# Side-chain replacements in a minibinder against a short-chain dehydrogenase

The target is a short-chain dehydrogenase from the Terrabacteria group.

Target sequence: MEIREKVVLITGASAGIGLATARRFAAAGAKLALVARSADVLNHLAEELKGRGSNAVALPADVSDPKQVQRVIEETAQHFGRLDVVINNAGQAARGTIADLNPDDFQKIFNLNVIGPLTAMQAVIPIMREQGGGLIINISSVVTKMNIPGIGAYAATKSALNMLSDTARGELASEQIRVISVYPRVTATDFGKNALGVRRQQPQGSTNPSDTPEFVAEKILAAALNEADEQYMDK

Starting binder: SEEARRSRTFLNAVLSWAKRNADSMSLDQLETVRDVVKGEYEEFVEENQDSEDPEIRAAVREIKRLYAELLAEIERREQ

Predicted complex (target, then binder):
């Protein structure tokens, strides 16, 4: 899909991969709907992108709430007149061996990592049908193929997302609605200060960023341009 | 504390598993394991390396050894 002038909604846009992806798609000429919980951070990002000549709107929302997801998708389509790409990037890790895992932590990340993308797809599909197509990009993780102790809850949510993505891809193919899965590698912040079940939130200094947020954003853009079913970091 | 016990359990579980399975893992998979544990490893060592409890000091030594073995295996494969 050519990205210039396309309307792109990005969840988790206030930090990390989402922030870098918003900047990268704006630089490619996309119109952006920026979704995250922090209104202040989103407003600053929207003003930054507008100052660089991009069309951007901040849409604060908690994407674990289906009503808020439906609202921001509808508002995006009302504001721009269409919605071409949805990037389901919002997510959160959790840590705990199976014996120690807090079920409330699992439920929270299930709502964010699985229900959020599901409801976003459900909300955008009618819009994309009327437009004659569209693109859904679901951000997964390489850990879904590994049995790493202590991250089973997170891996389970991303595996559930993978199954929903694969199923939607088959169901929607005849309607020119493409579903792409992207598999970033783990970053130090995924299982540190941002993860549930961590002893405390702590600063994570990275001295070995093989996959910077900007590198991952380039791969997400490449996935949108080539529309292959799966995108890995190629390293 | 219960938090310290969970941290020790998590680090031992991941690092011991990585050691047992290293021969069947790719470089990318070993690096993923490192990145999963790095933050908790650094905090656990920093908070406990000077503990007066001999059992805690022994746990720190064991976890440091396992982490060093993981890093050494990653470096070996990069050569």
């Amino acid at each position: 899909m050519e990205i210039r002038e396309k309307v792109v909604l990005i969840t988790g846009a206030s930090a990390g991969i989402g922030l870098a992806t918003a900047r990268r798609f704006a630089a490619a000429g996309a119109k952006l709907a920026l979704v995250a919980r922090s209104a202040d951070v989103l407003n600053h990002l929207a003003e930054e992108l507008k100052g660089r000549g991009s069309n951007a709107v901040a849409l604060p929302a908690d994407v674990s709430d289906p009503k808020q997801v439906q609202r921001v998708i509808e508002e995006t389509a009302q504001h721009f007149g269409r919605l071409d790409v949805v990037i389901n990037n919002a997510g959160q890790a959790a840590r705990g061996t199976i014996a120690d895992l807090n079920p409330d932590d699992f439920q929270k990340i299930f709502n964010l990592n699985v229900i959020g993308p599901l409801t976003a797809m459900q909300a955008v599909i009618p819009i994309m049908r009327e437009q004659g197509g569209g693109l859904i990009i679901n951000i997964s993780s390489v850990v879904t193929k590994m049995n790493i102790p202590g991250i089973g809850a997170y891996a389970a949510t991303k595996s559930a997302l993978n199954m929903l993505s694969d199923t939607a891809r088959g169901e929607l193919a005849s309607e020119q609605i493409r579903v792409i899965s992207v598999y970033p590698r783990v970053t130090a912040t995924d299982f540190g200060k941002n993860a549930l079940g961590v002893r405390r939130q702590q600063p994570q200094g990275s001295t070995n960023p093989s996959d910077t947020p900007e590198f991952v954003a380039e791969k997400i853009l490449a996935a949108a341009l080539n529309e292959a079913d799966e995108q890995y970091m190629d390293k | 504390s219960e938090e310290a016990r969970r941290s020790r359990t998590f680090l031992n579980a991941v690092l011991s598993w990585a050691k047992r399975n290293a021969d069947s893992m790719s470089l990318d998979q070993l690096e993923t394991v490192r990145d999963v544990v790095k933050g908790e490893y650094e905090e656990f060592v920093e908070e406990n390396q000077d503990s007066e409890d001999p059992e805690i000091r022994a746990a720190v030594r064991e976890i440091k050894r396992l982490y060093a073995e993981l890093l050494a295996e990653i470096e070996r494969r990069e050569q």

All structures and binding outcomes here are computed predictions, not experimental findings.

## 1. M25I and E43Q

In the binder, loop residue M25 grazes target M146, and E43 in helix 2 forms a salt bridge with target R200. With M25I and E43Q, the modelled complex seems about as tightly bound. I25 makes no lasting contact, and neutral Q43 lies against target R199. The salt bridge appears dispensable here, and the starting design remains the baseline.

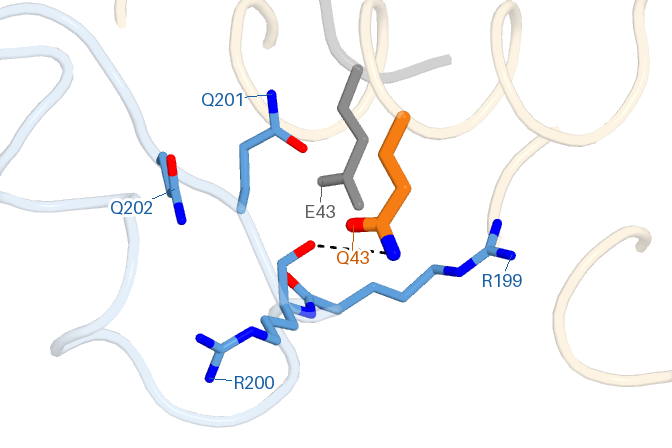
E43Q near target R199 and R200, with the old side chain gray, the new one orange and target residues blue. The close-ups each come from a single predicted structure, whose polar contacts are dashed; a bond that most other predictions lack is treated as absent in the text.

## 2. E31R and K38D

Neither E31 nor K38, both in binder helix 2, has a steady target contact. The predicted effect of E31R and K38D on binding is an improvement, and this candidate becomes the baseline. R31 only brushes target N208, and D38 target A188. Such light contacts do not explain the gain.

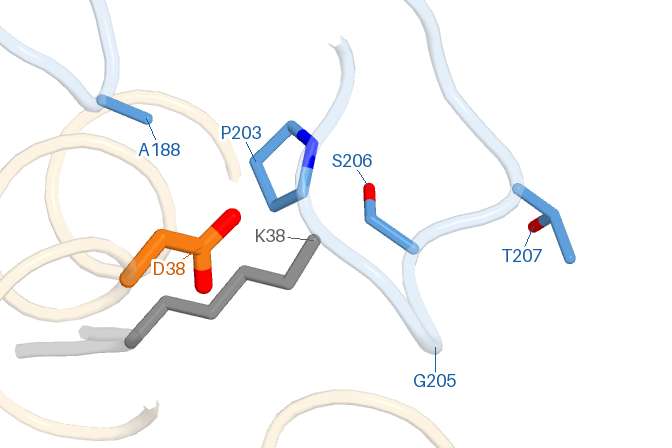
K38D beside target A188, S206 and T207.

## 3. R5V and V36I

R5 in binder helix 1 pairs with target D100, while V36 in helix 2 rests against target I148, I151, V186 and F191. The R5V/V36I variant is predicted to bind the target less well and is set aside. V5 loses the salt bridge, I36 keeps the same neighbours, and the binder shifts. Either the lost charge pair or extra bulk in the hydrophobic patch could be responsible.

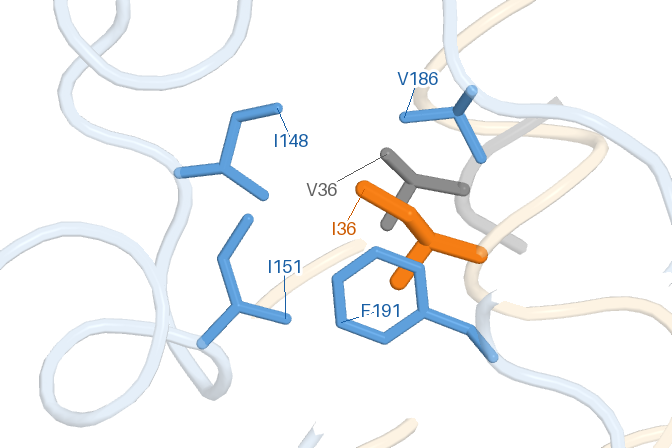
V36I among target I148, I151, V186 and F191.

## 4. F10M and E43D

Binder F10, in helix 1, lies against target R95, G150 and I151, and E43 now touches target K193. When F10M and E43D are introduced, the predicted verdict is improvement, and both are kept. M10 contacts G150, and D43 grazes target R199. Elsewhere, binder V14 and V33 gain packing on target P149 and I148, respectively. Flexible methionine may let the helices settle better than a rigid ring does, though its contribution is not isolated.

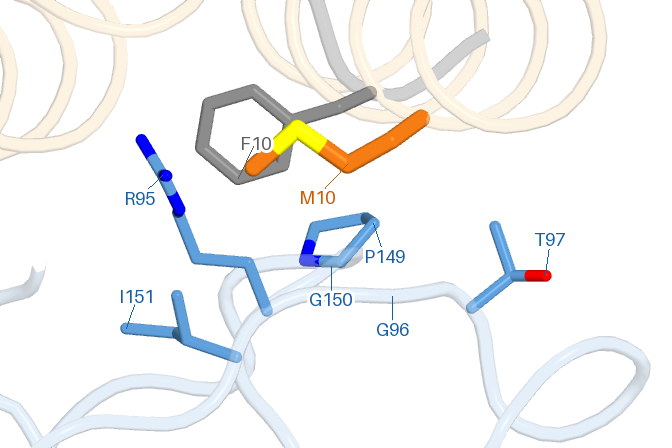
F10M near target R95, G150 and I151.

## 5. W17F and Q29W

W17 in binder helix 1 covers target N147, I148 and P149, and Q29 in helix 2 contacts target M146. With W17F and Q29W built in, the target is expected to find the binder a looser partner, so the baseline stands. F17 retains only P149, while W29 reaches M146 and I148. Binder V36 loses I148, and binder D28 loses its salt bridge to target R185. The bulky W29 may be disturbing its neighbours' fit.

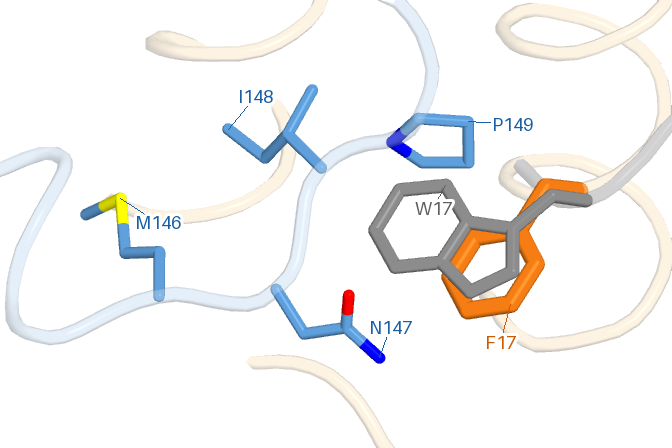
W17F beside target N147, I148 and P149.

## 6. S7D, T9R and V14Q

In binder helix 1, S7 has no steady contact, T9 skims target T97 and D100, and V14 rests on target P149. As a result of S7D, T9R and V14Q, predicted affinity increases, giving a new baseline. D7 forms a salt bridge with target R199, and R9 takes over D100 from binder R5 as the binder repositions. Q14 stays against P149 and hydrogen-bonds to its backbone. Matching charges and satisfying a backbone polar group plausibly help, but the credit cannot be divided.

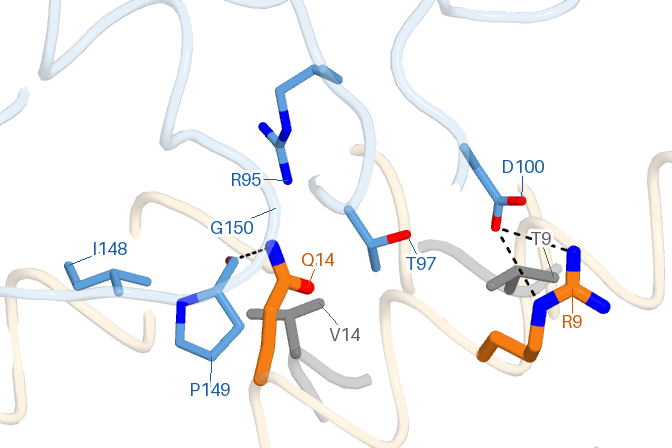
V14Q and T9R with target P149, T97 and D100.

## 7. M10Y, W17S and E40Q

Binder M10 now spans target R95, G96, T97 and G150, W17 covers target N147 to P149, and E40 in helix 2 lightly touches target R95 and V198. With M10Y, W17S and E40Q, the modelled complex seems far more loosely bound, and the candidate is dropped. Y10 and Q40 both hydrogen-bond to R95, but Y10 loses G96 and T97, and S17 keeps only P149. The new hydrogen bonds apparently cannot repay the lost packing.

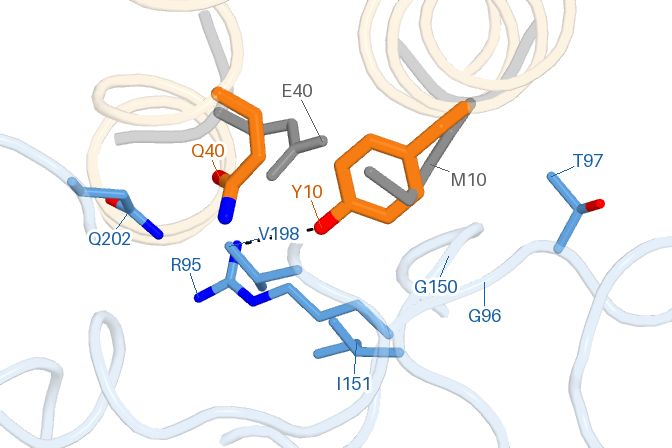
M10Y and E40Q around target R95, G96 and G150.

## 8. R6E and D38E

R6 in binder helix 1 grazes target D100, and D38 now hydrogen-bonds to target S206 and T207, including the T207 backbone. The computed effect of R6E and D38E on binding is a reduction, so neither is kept. E6 pairs with target R199 but also brings negative charge close to D100. The longer E38 keeps both partners but loses the backbone bond. Repulsion and altered hydrogen-bond geometry are both plausible costs.

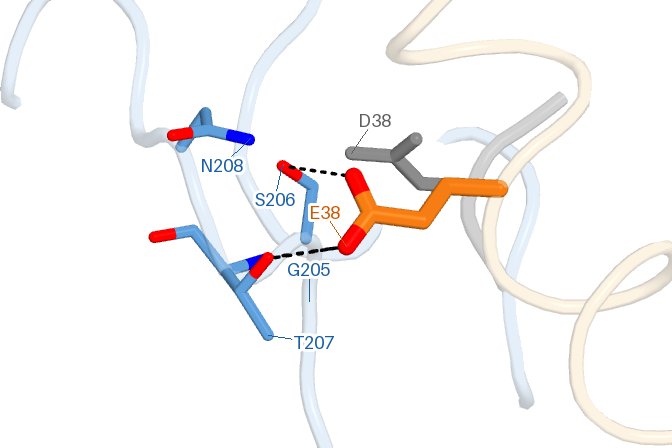
D38E beside target S206 and T207.

## 9. E3L and D7E

In binder helix 1, E3 lies against target R199, and D7 forms a salt bridge with it. The E3L/D7E variant is expected to bind about equally well, leaving the baseline unchanged. L3 preserves the packing, while E7 keeps the bridge and adds packing and a hydrogen bond to the R199 backbone. This flexible arginine seems to accept either length of acid.

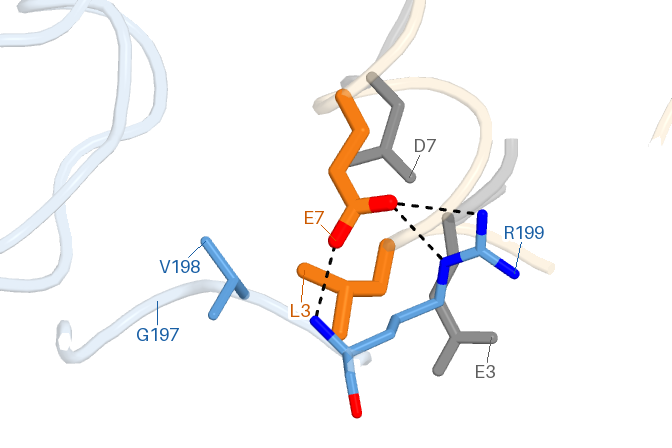
D7E and E3L around target R199.

## 10. Q14F and E40R

Binder Q14 rests on target P149 and bonds to its backbone, while E40 sits at the edge of target R95 and V198. When Q14F and E40R are introduced, the predicted verdict is severe impairment, and both are discarded. The binder cannot be placed reliably, so its contacts are unknown. On chemical grounds, phenylalanine cannot supply the side-chain hydrogen bond, and R40 might be repelled by R95.

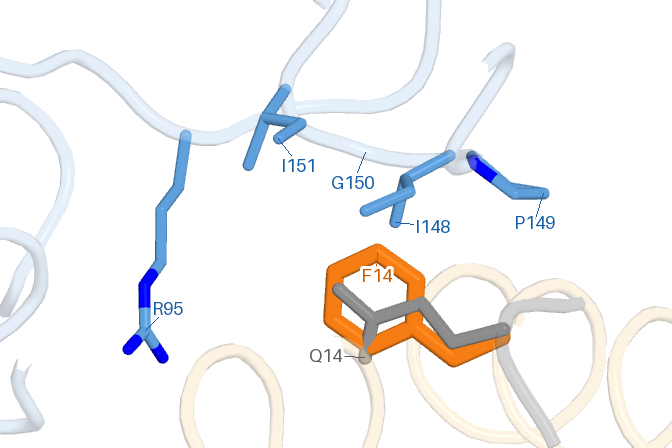
Q14F with target R95, P149 and G150.

## 11. T32K and N48E

In binder helix 2, T32 rests on target M146, and N48 brushes target R199. With T32K and N48E built in, the target is expected to find the binder a much looser partner, and the baseline stays. E48 gains a salt bridge to R199, while K32 lies against target V142 and M146. The cost of placing a charge on this hydrophobic surface is the likelier cause, though it is not tested alone.

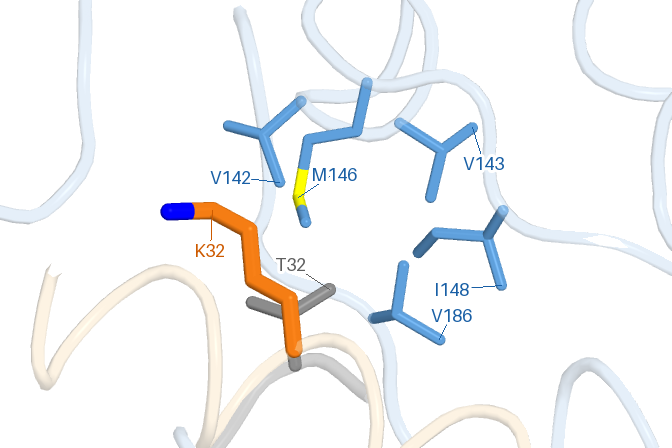
T32K against target V142 and M146.

## 12. R9D, W17F and E42V

Binder R9 pairs with target D100, W17 covers target N147 to P149, and E42 in helix 2 skims target Q204. After R9D, W17F and E42V, predicted affinity roughly holds, and the baseline is retained. D9 and V42 have no steady contacts, so the R9 bridge seems inessential. F17 keeps the tryptophan's partners this time, suggesting that the decline in candidate 5 depended on Q29W or on the earlier baseline.

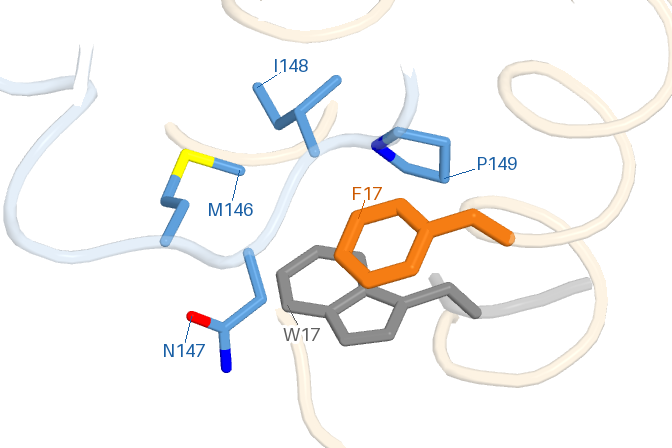
W17F against target N147, I148 and P149.

## 13. E40S and E42P

Binder E40 only grazes target R95 and V198, as E42 does target Q204. With E40S and E42P, the modelled complex seems more tightly bound, and both enter the baseline. S40 still brushes R95, and P42 brushes Q204. The contacts do not account for the gain, which is notable because proline usually strains a helix.

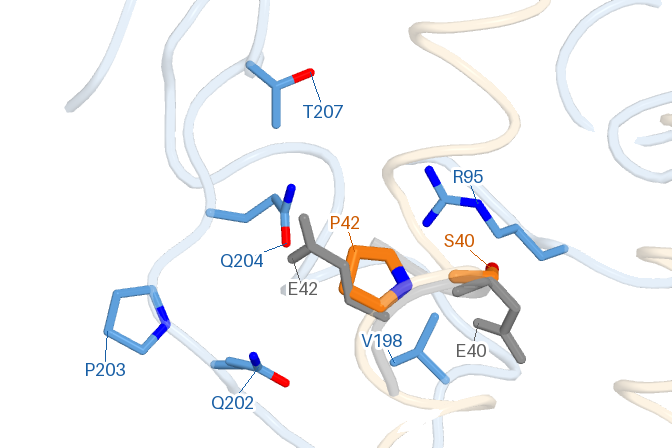
E42P and E40S near target Q204 and R95.

## 14. R31F and R34L

In binder helix 2, R31 has no steady contact, while R34 lies against target N208 and hydrogen-bonds to its backbone. The predicted effect of R31F and R34L on binding is neutral, so the baseline stands. F31 packs against target N208 and P209 and bonds to N208 through its own backbone. L34 keeps only the packing, and binder E47 loses its salt bridge to target R200. Gains and losses may cancel.

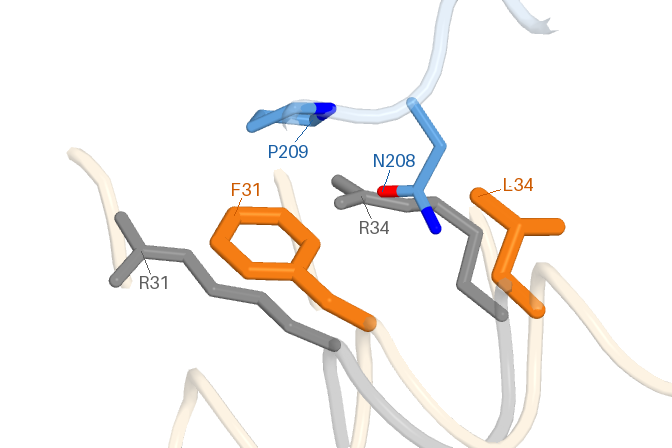
R31F and R34L beside target N208 and P209.

## 15. M10R and D43R

Binder M10 contacts target R95, G96 and G150, while D43 lies against target R200 and Q202 and forms a salt bridge with R200. The M10R/D43R variant is predicted to bind more weakly and is not kept. R10 loses G96, R43 trades the bridge for a hydrogen bond to the R200 backbone, and binder D7 loses its bridge to target R199. Both new arginines face target arginines, so repulsion is a likely cause.

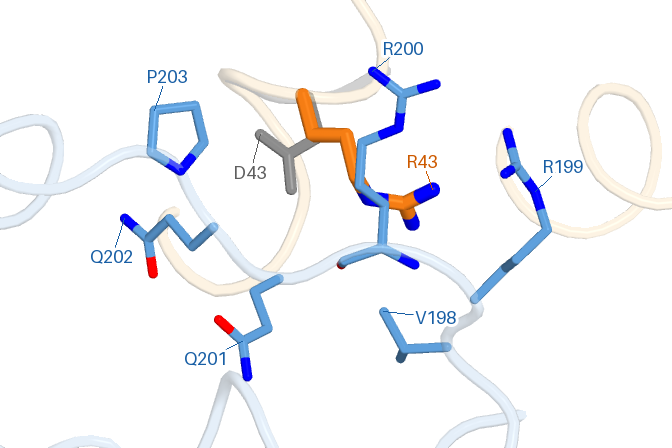
D43R near target R199, R200 and Q202.

## What the predictions favor

The best design is candidate 13, which carries S7D, T9R, F10M, V14Q, E31R, K38D, E40S, E42P and E43D. It is predicted to bind far better than the starting design, with a confidently modelled interface.

Final binder: SEEARRDRRMLNAQLSWAKRNADSMSLDQLRTVRDVVDGSYPDFVEENQDSEDPEIRAAVREIKRLYAELLAEIERREQ

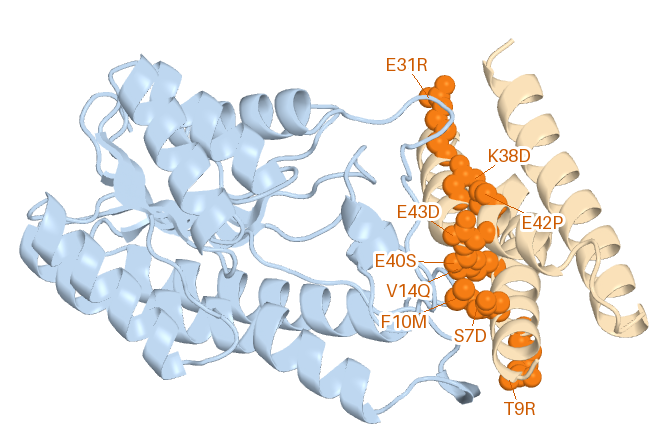
The final complex, with the target pale blue, the binder pale orange and side chains that differ from the start shown as orange spheres.

The predictions favor close packing over target M146 to I151. On the binder, this means methionine at 10, an aromatic ring at 17, glutamine at 14 to bond with the P149 backbone, and compact, uncharged side chains at 32, 33 and 36.

Around this core, they favor acidic binder residues at 7, 43 and 47 facing target R199 and R200, with aspartate at 38 and serine and proline at 40 and 42. Binder R9 complements target D100, although individual salt bridges often appear expendable.

Since replacements were tested in groups, the cautions are inferences. The predictions weigh against a positive charge at binder position 32, arginines facing target R95 or R200, and an acid at 6 close to target D100. They also discourage bulky rings at binder positions 14 and 29, and shrinking position 17 to serine.